# Fitting a two-helix minibinder to a redoxin surface

The binder covered a patch of loops and short helical stretches on a redoxin domain-containing protein from a Thermoleophilia bacterium. This surface offered an exposed phenylalanine, proline-rich loops and scattered polar groups.

Target sequence: MALTVGDKAPDFTLKSNAQEEVTLSQELTKGPVVLAFFPLAFSGVCTKQFTDMGRDVDAWSENGARVFGVSVDHAYSLDAFAKSVGAEGITFLSDFQPRGEVAKKYGVFLDGPGITTRAMFVIDQGGKITHAEAMDAPPDMPDVEAARAAACAL

Starting 65-residue binder: SEEEEELERDIRFFEEQLAEVEEKLEEVERDPEKGEALAAAVREAIRHFREVLRRLRRRRAAAAQ

A model of the two together, with the target as the first chain:
Amino acid sequence: MALTVGDKAPDFTLKSNAQEEVTLSQELTKGPVVLAFFPLAFSGVCTKQFTDMGRDVDAWSENGARVFGVSVDHAYSLDAFAKSVGAEGITFLSDFQPRGEVAKKYGVFLDGPGITTRAMFVIDQGGKITHAEAMDAPPDMPDVEAARAAACAL
Amino acid sequence: SEEEEELERDIRFFEEQLAEVEEKLEEVERDPEKGEALAAAVREAIRHFREVLRRLRRRRAAAAQ
């Protein structure tokens, strides 16, 4: 079951596309966090989402919020993806090993296909989820603008 | 059934995405300025899409029983 507004965001440490470890609780000391879970890098749908979000990264960070994209891809694949779509202002996190461990904690892992669904979470500095939308199926898109509004309202 | 219809929709979606990524690989491999790191990443993406399709197709076969 996907986490909802009011839940405590599970902590995690994942390797980024820059081959650095990112720990959610440490990032929350710096500002709110936006997590954008997605199924697989280089799909057309993911490409458009992150091209658009990368272009508008400053709008997401008006309150110091930092945007992370999370998928089961290898970190090196995520780095190539970020560069190919011009989303270098977004940090991508590899939920590859153990496969989907963080996605499972957030309730957005699809065991059948072995990937994450598309989901948006906004997390305040106290570690509470203030916006949550998780799609039931891989083709479905979350309301990215609603997540941005929630991040800006913090 | 609803499950079978959803599986067919998802399979078609990922088949379409895979075809697009395979075409991207061809473009990347043809352009020496794109670099091997991008080509390797696109090859890995193709492997992931194929694994997703294998899993969905197995579920479709099971649901048809």

All structures and binding outcomes here came from computation, not measurement. Each round altered the parent, the best design up to that point.

## The proline loops and target Phe42

Round 1 changed the binder's Phe13 to Ile. The ring had rested against target Val45, Pro138 and Pro139. The predicted loss was large, and no reliable pose emerged. A smaller, branched side chain probably could not span that nonpolar patch.

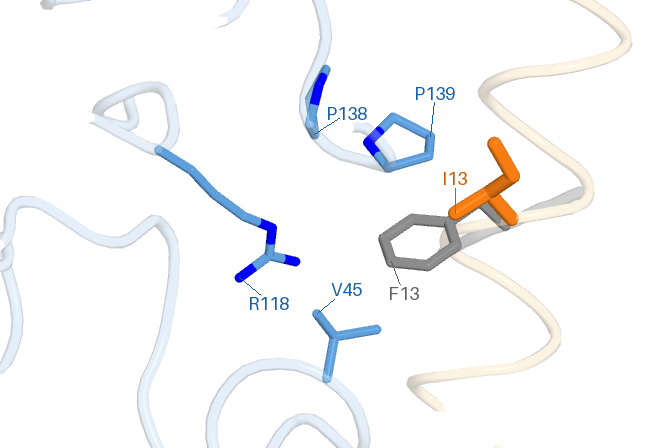
Phe13 to Ile, overlaid on the parent's pose near Val45, Pro138 and Pro139, with the old side chain gray, the new one orange and target residues blue. These views use one predicted model apiece and draw its polar contacts as dashes; the discussion ignores those that don't recur across predictions.

In round 2, Leu38 to Ile altered a second-helix residue that leaned on target Phe42. Predicted affinity fell. Isoleucine only grazed target Ala80, suggesting that branching nearer the backbone cost it the reach to the ring.

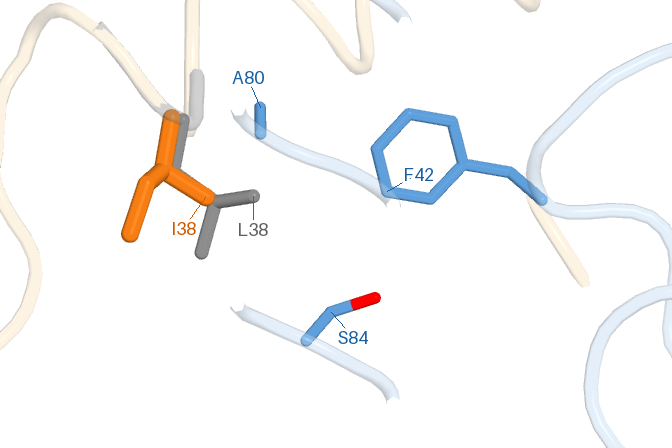
Leu38 to Ile, with target Phe42, Ala80 and Ser84.

Round 3 tried Leu56 to Lys, where leucine had covered target Pro113. The variant scored far below the parent and could not be placed with confidence. Proline offers a charged side chain no partner, which may explain the drop.

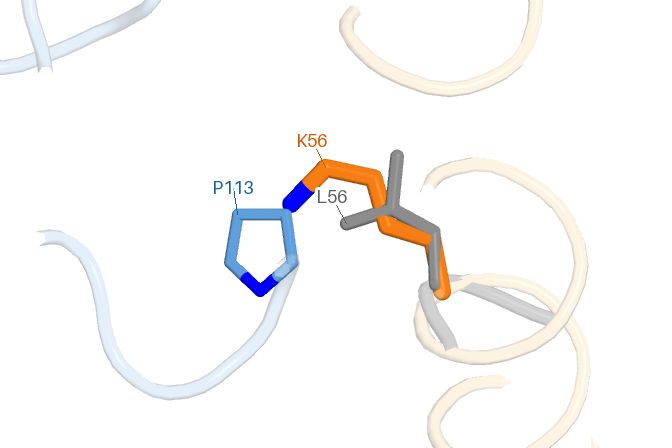
Leu56 to Lys, overlaid on the parent's pose beside target Pro113.

## Along both helices

Round 4 combined Glu20 to Asp, Lys24 to Arg, Ala45 to Met and Arg55 to Glu. Glu20 had brushed target Gly44, Lys24 and Ala45 had touched Phe42, and Arg55 had lain against Gly112 and Pro113. The set was predicted to weaken binding sharply and left the pose uncertain. Methionine may have crowded Phe42, but no single substitution could be blamed.

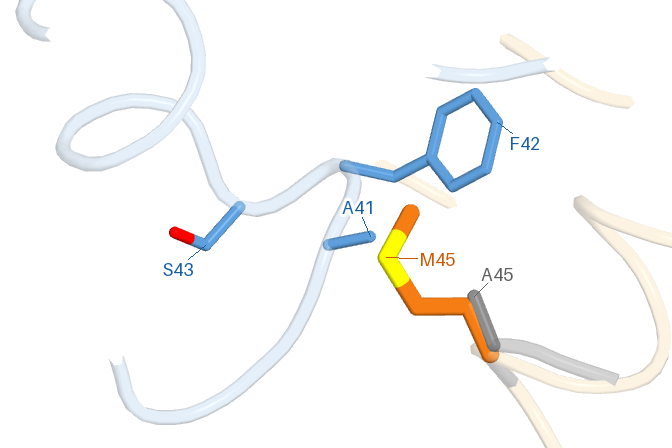
Ala45 to Met, overlaid on the parent's pose by target Ala41, Phe42 and Ser43.

Phe14 to Tyr, Gln17 to Asn, Ala41 to Val and Glu44 to Lys made up round 5. On the target, Phe14 had contacted Ile115 and Pro138, Gln17 had met Ser43 and the Gly44 backbone, Ala41 had touched Phe42 and Ser77, and Glu44 had adjoined His74. Predicted affinity fell steeply. Without a dependable pose, the cause remained unresolved.

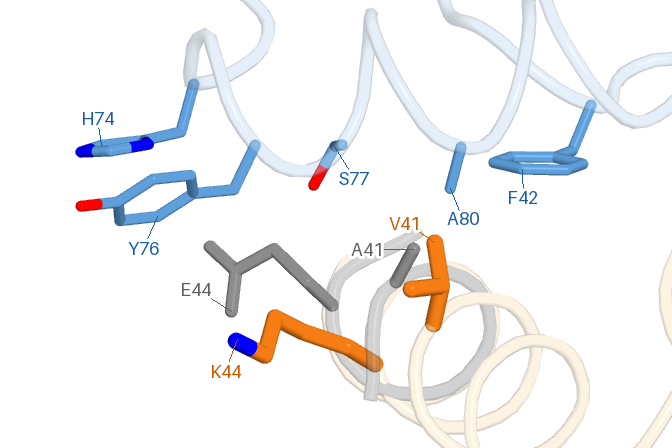
Ala41 to Val and Glu44 to Lys, near target Phe42, His74 and Ser77.

## The flanks of target Phe42 and Pro113

Round 6 changed only Lys24 to Val, replacing a long chain that lay against target Phe42. The result was a predicted loss, with an uncertain pose. Valine is shorter and less comfortable in a helix, and either could have mattered.

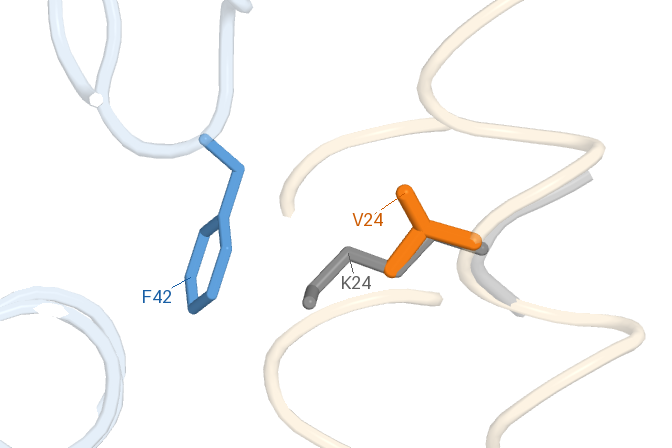
Lys24 to Val beside target Phe42.

The binder's Val42 also touched target Phe42, and round 7 tested Val42 to Ile. It scored about level with the parent and was not kept. Isoleucine still met the ring, while binder His48 gained contact with target Val72 and a hydrogen bond to Arg99. Lys24 slipped off Phe42, hinting that this contact alone did not explain round 6.

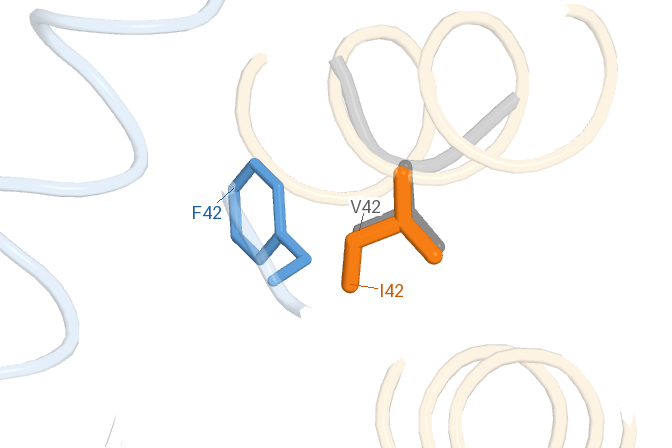
Val42 to Ile beside target Phe42.

Round 8 made Arg55 to Val. Arginine had stretched along target Gly112 and Pro113, close to the like-charged Arg99. A large predicted loss followed, with no trustworthy pose. Both replacements tried here removed the charge repulsion, so arginine's long reach along the loop may have mattered more.

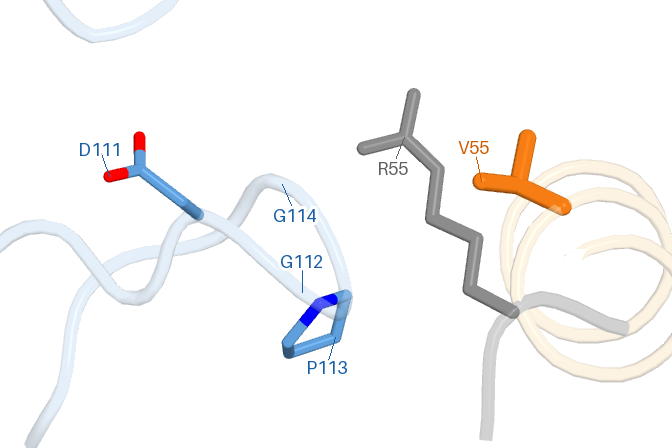
Arg55 to Val against the target loop from Asp111 to Gly114.

## Target Ser43 and the Leu40 patch

In round 9, Gln17 to Glu replaced an amide that touched target Ser43 and hydrogen-bonded to the Gly44 backbone. Predicted affinity rose, making this the new parent. Glutamate kept both interactions and added a hydrogen bond to Ser43, probably because a carboxylate is a strong acceptor.

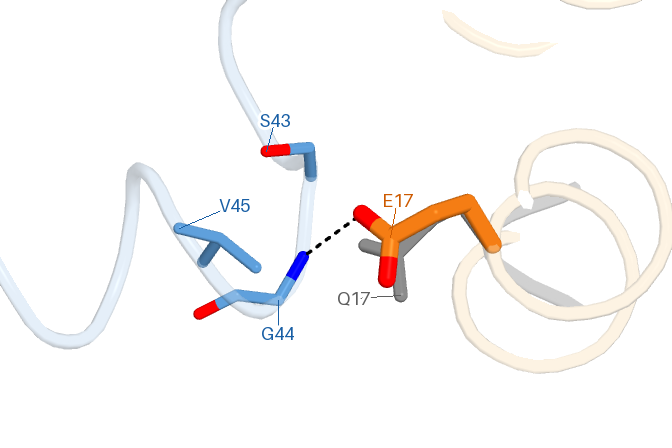
Gln17 to Glu, with target Ser43, Gly44 and Val45.

Round 10 introduced His48 to Met. In this parent, histidine contacted target Leu40, Val72 and Asp73, hydrogen-bonding to the last. The substitution brought a predicted gain and was carried forward. Methionine gave up Asp73 but stayed on Leu40 and Val72, suggesting that a flexible nonpolar fit was worth more than the hydrogen bond.

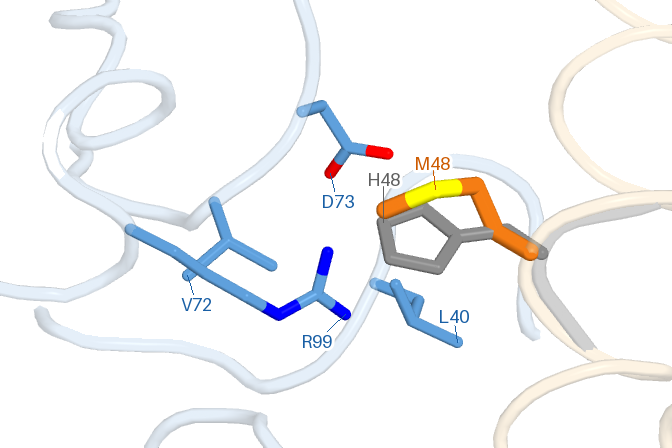
His48 to Met among target Leu40, Val72, Asp73 and Arg99.

## Between target Phe42 and Gly44

Round 11 grouped Glu8 to Ser, Glu15 to Gln, Leu38 to His and Ile46 to Val. Of these, only Leu38 had held a steady contact, with target Phe42. The variant scored below the parent. Histidine merely skimmed Phe42, Ala80 and Ser84, and binder Met48 lost target Val72. Looser packing was a plausible cause, though the other substitutions could have affected the helices.

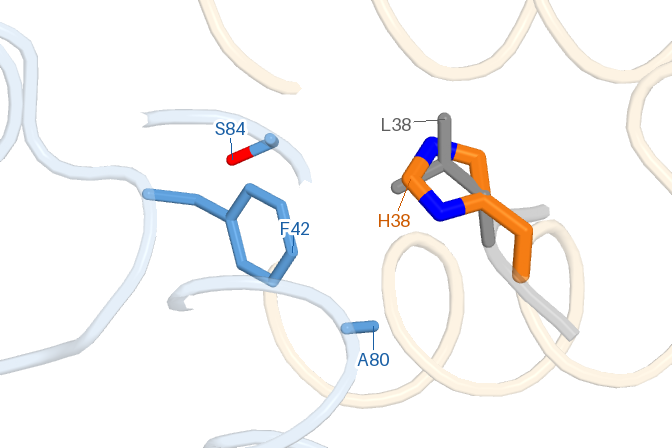
Leu38 to His near target Phe42, Ala80 and Ser84.

Round 12 tested Glu17 to Asn, where glutamate had hydrogen-bonded to target Ser43 and the Gly44 backbone. This was predicted to weaken binding. Asparagine kept only the Gly44 bond, apparently too short to serve both, and binder Asp10 left target Pro138.

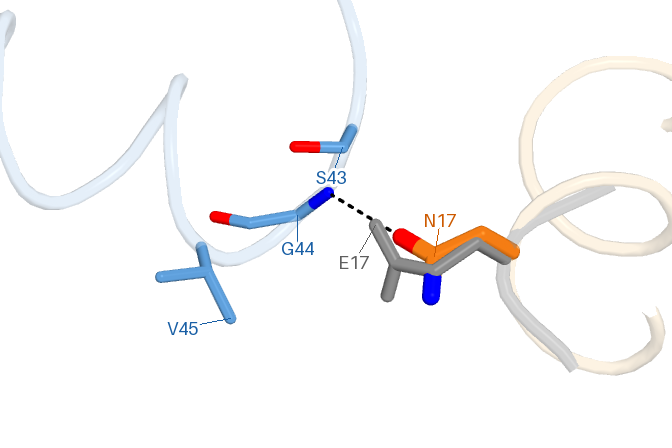
Glu17 to Asn by target Ser43 and Gly44.

Round 13 replaced the same hydrogen-bonding glutamate, changing Glu17 to Arg. Predicted affinity fell. Arginine touched target Ser43 but made neither hydrogen bond, consistent with a site that prefers an acceptor. Binder Glu20 picked up the Gly44 backbone, while Asp10 again lost Pro138.

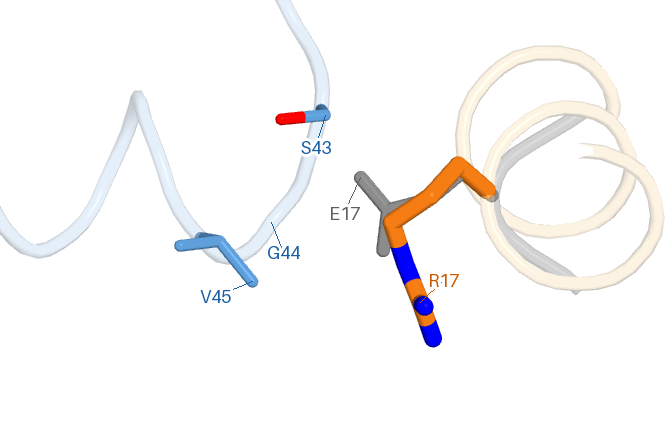
Glu17 to Arg by target Ser43 and Gly44.

Round 14 repeated Leu38 to Ile in the newer parent, where leucine still rested on target Phe42. Again there was a predicted loss. Isoleucine scarcely reached target Ala80, and a contact gained between binder Glu44 and target His74 did not compensate. Neither replacement for leucine had sat firmly on the ring.

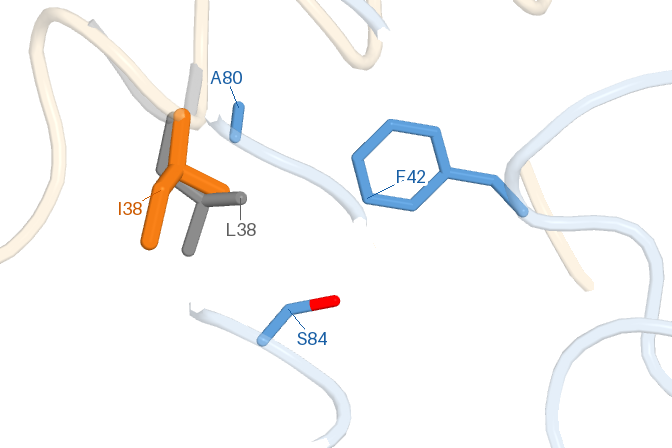
Leu38 to Ile amid target Phe42, Ala80 and Ser84.

## From the proline loops to target Tyr76

Round 15 brought together Asp10 to Trp, Ala40 to Arg, Phe49 to His and Leu53 to Ile. Asp10 had touched target Pro138, Phe49 had met Leu40 and Ser43, and the other two had lacked steady contacts. The combination scored above the parent and replaced it.

Trp10 spread across target Leu110, Pro113, Ala137 and Pro138, and Arg40 reached Tyr76. His49 retained only Leu40, while Ile53 stayed off the target. Binder Glu17 traded its Gly44 bond for a salt bridge with target Arg118, and binder Val52 met Ile115. Tryptophan's broad nonpolar coverage was an appealing explanation, but no substitution was tested alone.

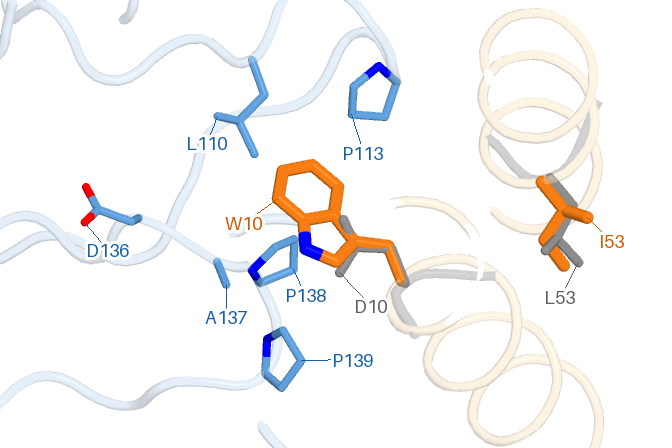
Asp10 to Trp and Leu53 to Ile, with target Leu110, Pro113, Ala137 and Pro138.

Round 16 combined Glu17 to Gln, Arg40 to Ala, Ala41 to Val and Met48 to His. On the target, Glu17 had engaged Ser43 and Arg118, Arg40 had touched Tyr76, Ala41 had met Phe42 and Ser77, and Met48 had covered Leu40 and Val72. The predicted loss was large.

Gln17 bonded to the target's Gly44 and Val45 backbone but lacked the salt bridge, and Ala40 lost Tyr76. His48 exchanged Val72 for hydrogen bonds to Asp73 and Arg99. Val41 added Tyr76 and Ala80, while binder Leu38 came off Phe42. Undoing the gains of rounds 9 and 10 probably contributed, and valine may have crowded its site.

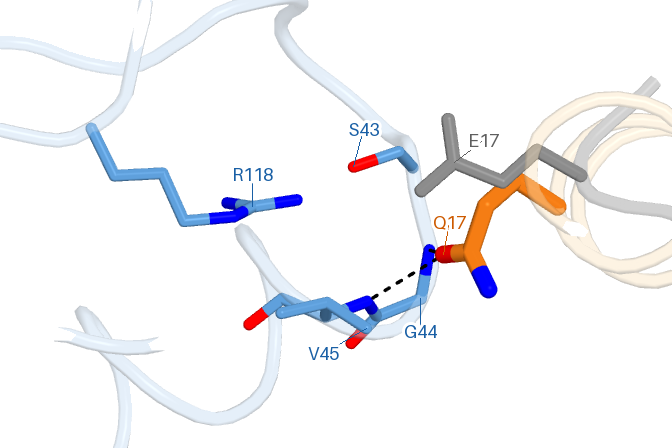
Glu17 to Gln, with target Ser43, Gly44, Val45 and Arg118.

## What this surface asks of a binder

The best design came from round 15. It scored far above the start, with a confidently modelled interface, and carried Trp10, Glu17, Arg40, Met48, His49 and Ile53.

Final sequence: SEEEEELERWIRFFEEELAEVEEKLEEVERDPEKGEALARAVREAIRMHREVIRRLRRRRAAAAQ

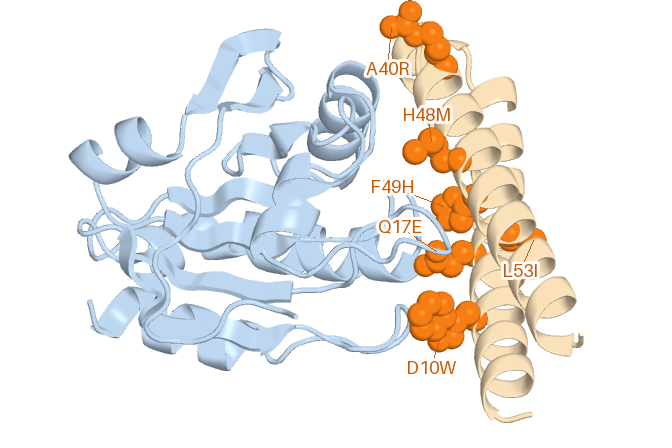
The final complex, with the target pale blue, the binder pale orange and side chains that differ from the start as orange spheres.

The predictions favored nonpolar cover for the target's prolines, with binder Phe13 on Pro138 and Pro139 and Leu56 on Pro113, plus the long Arg55 alongside. Trp10 and Arg40 extended the interface, though their support came only from combinations. Around target Phe42, the preferred arrangement was Leu38, Lys24 and either valine or isoleucine at binder position 42, with small alanines retained at 41 and 45. Binder position 17 favored glutamate, facing target Ser43 and Arg118, and position 48 favored methionine against Leu40 and Val72.

The predictions argued against branching near the backbone at binder positions 13, 24, 38 and 55, lysine at 56, and a shorter or positively charged side chain at 17.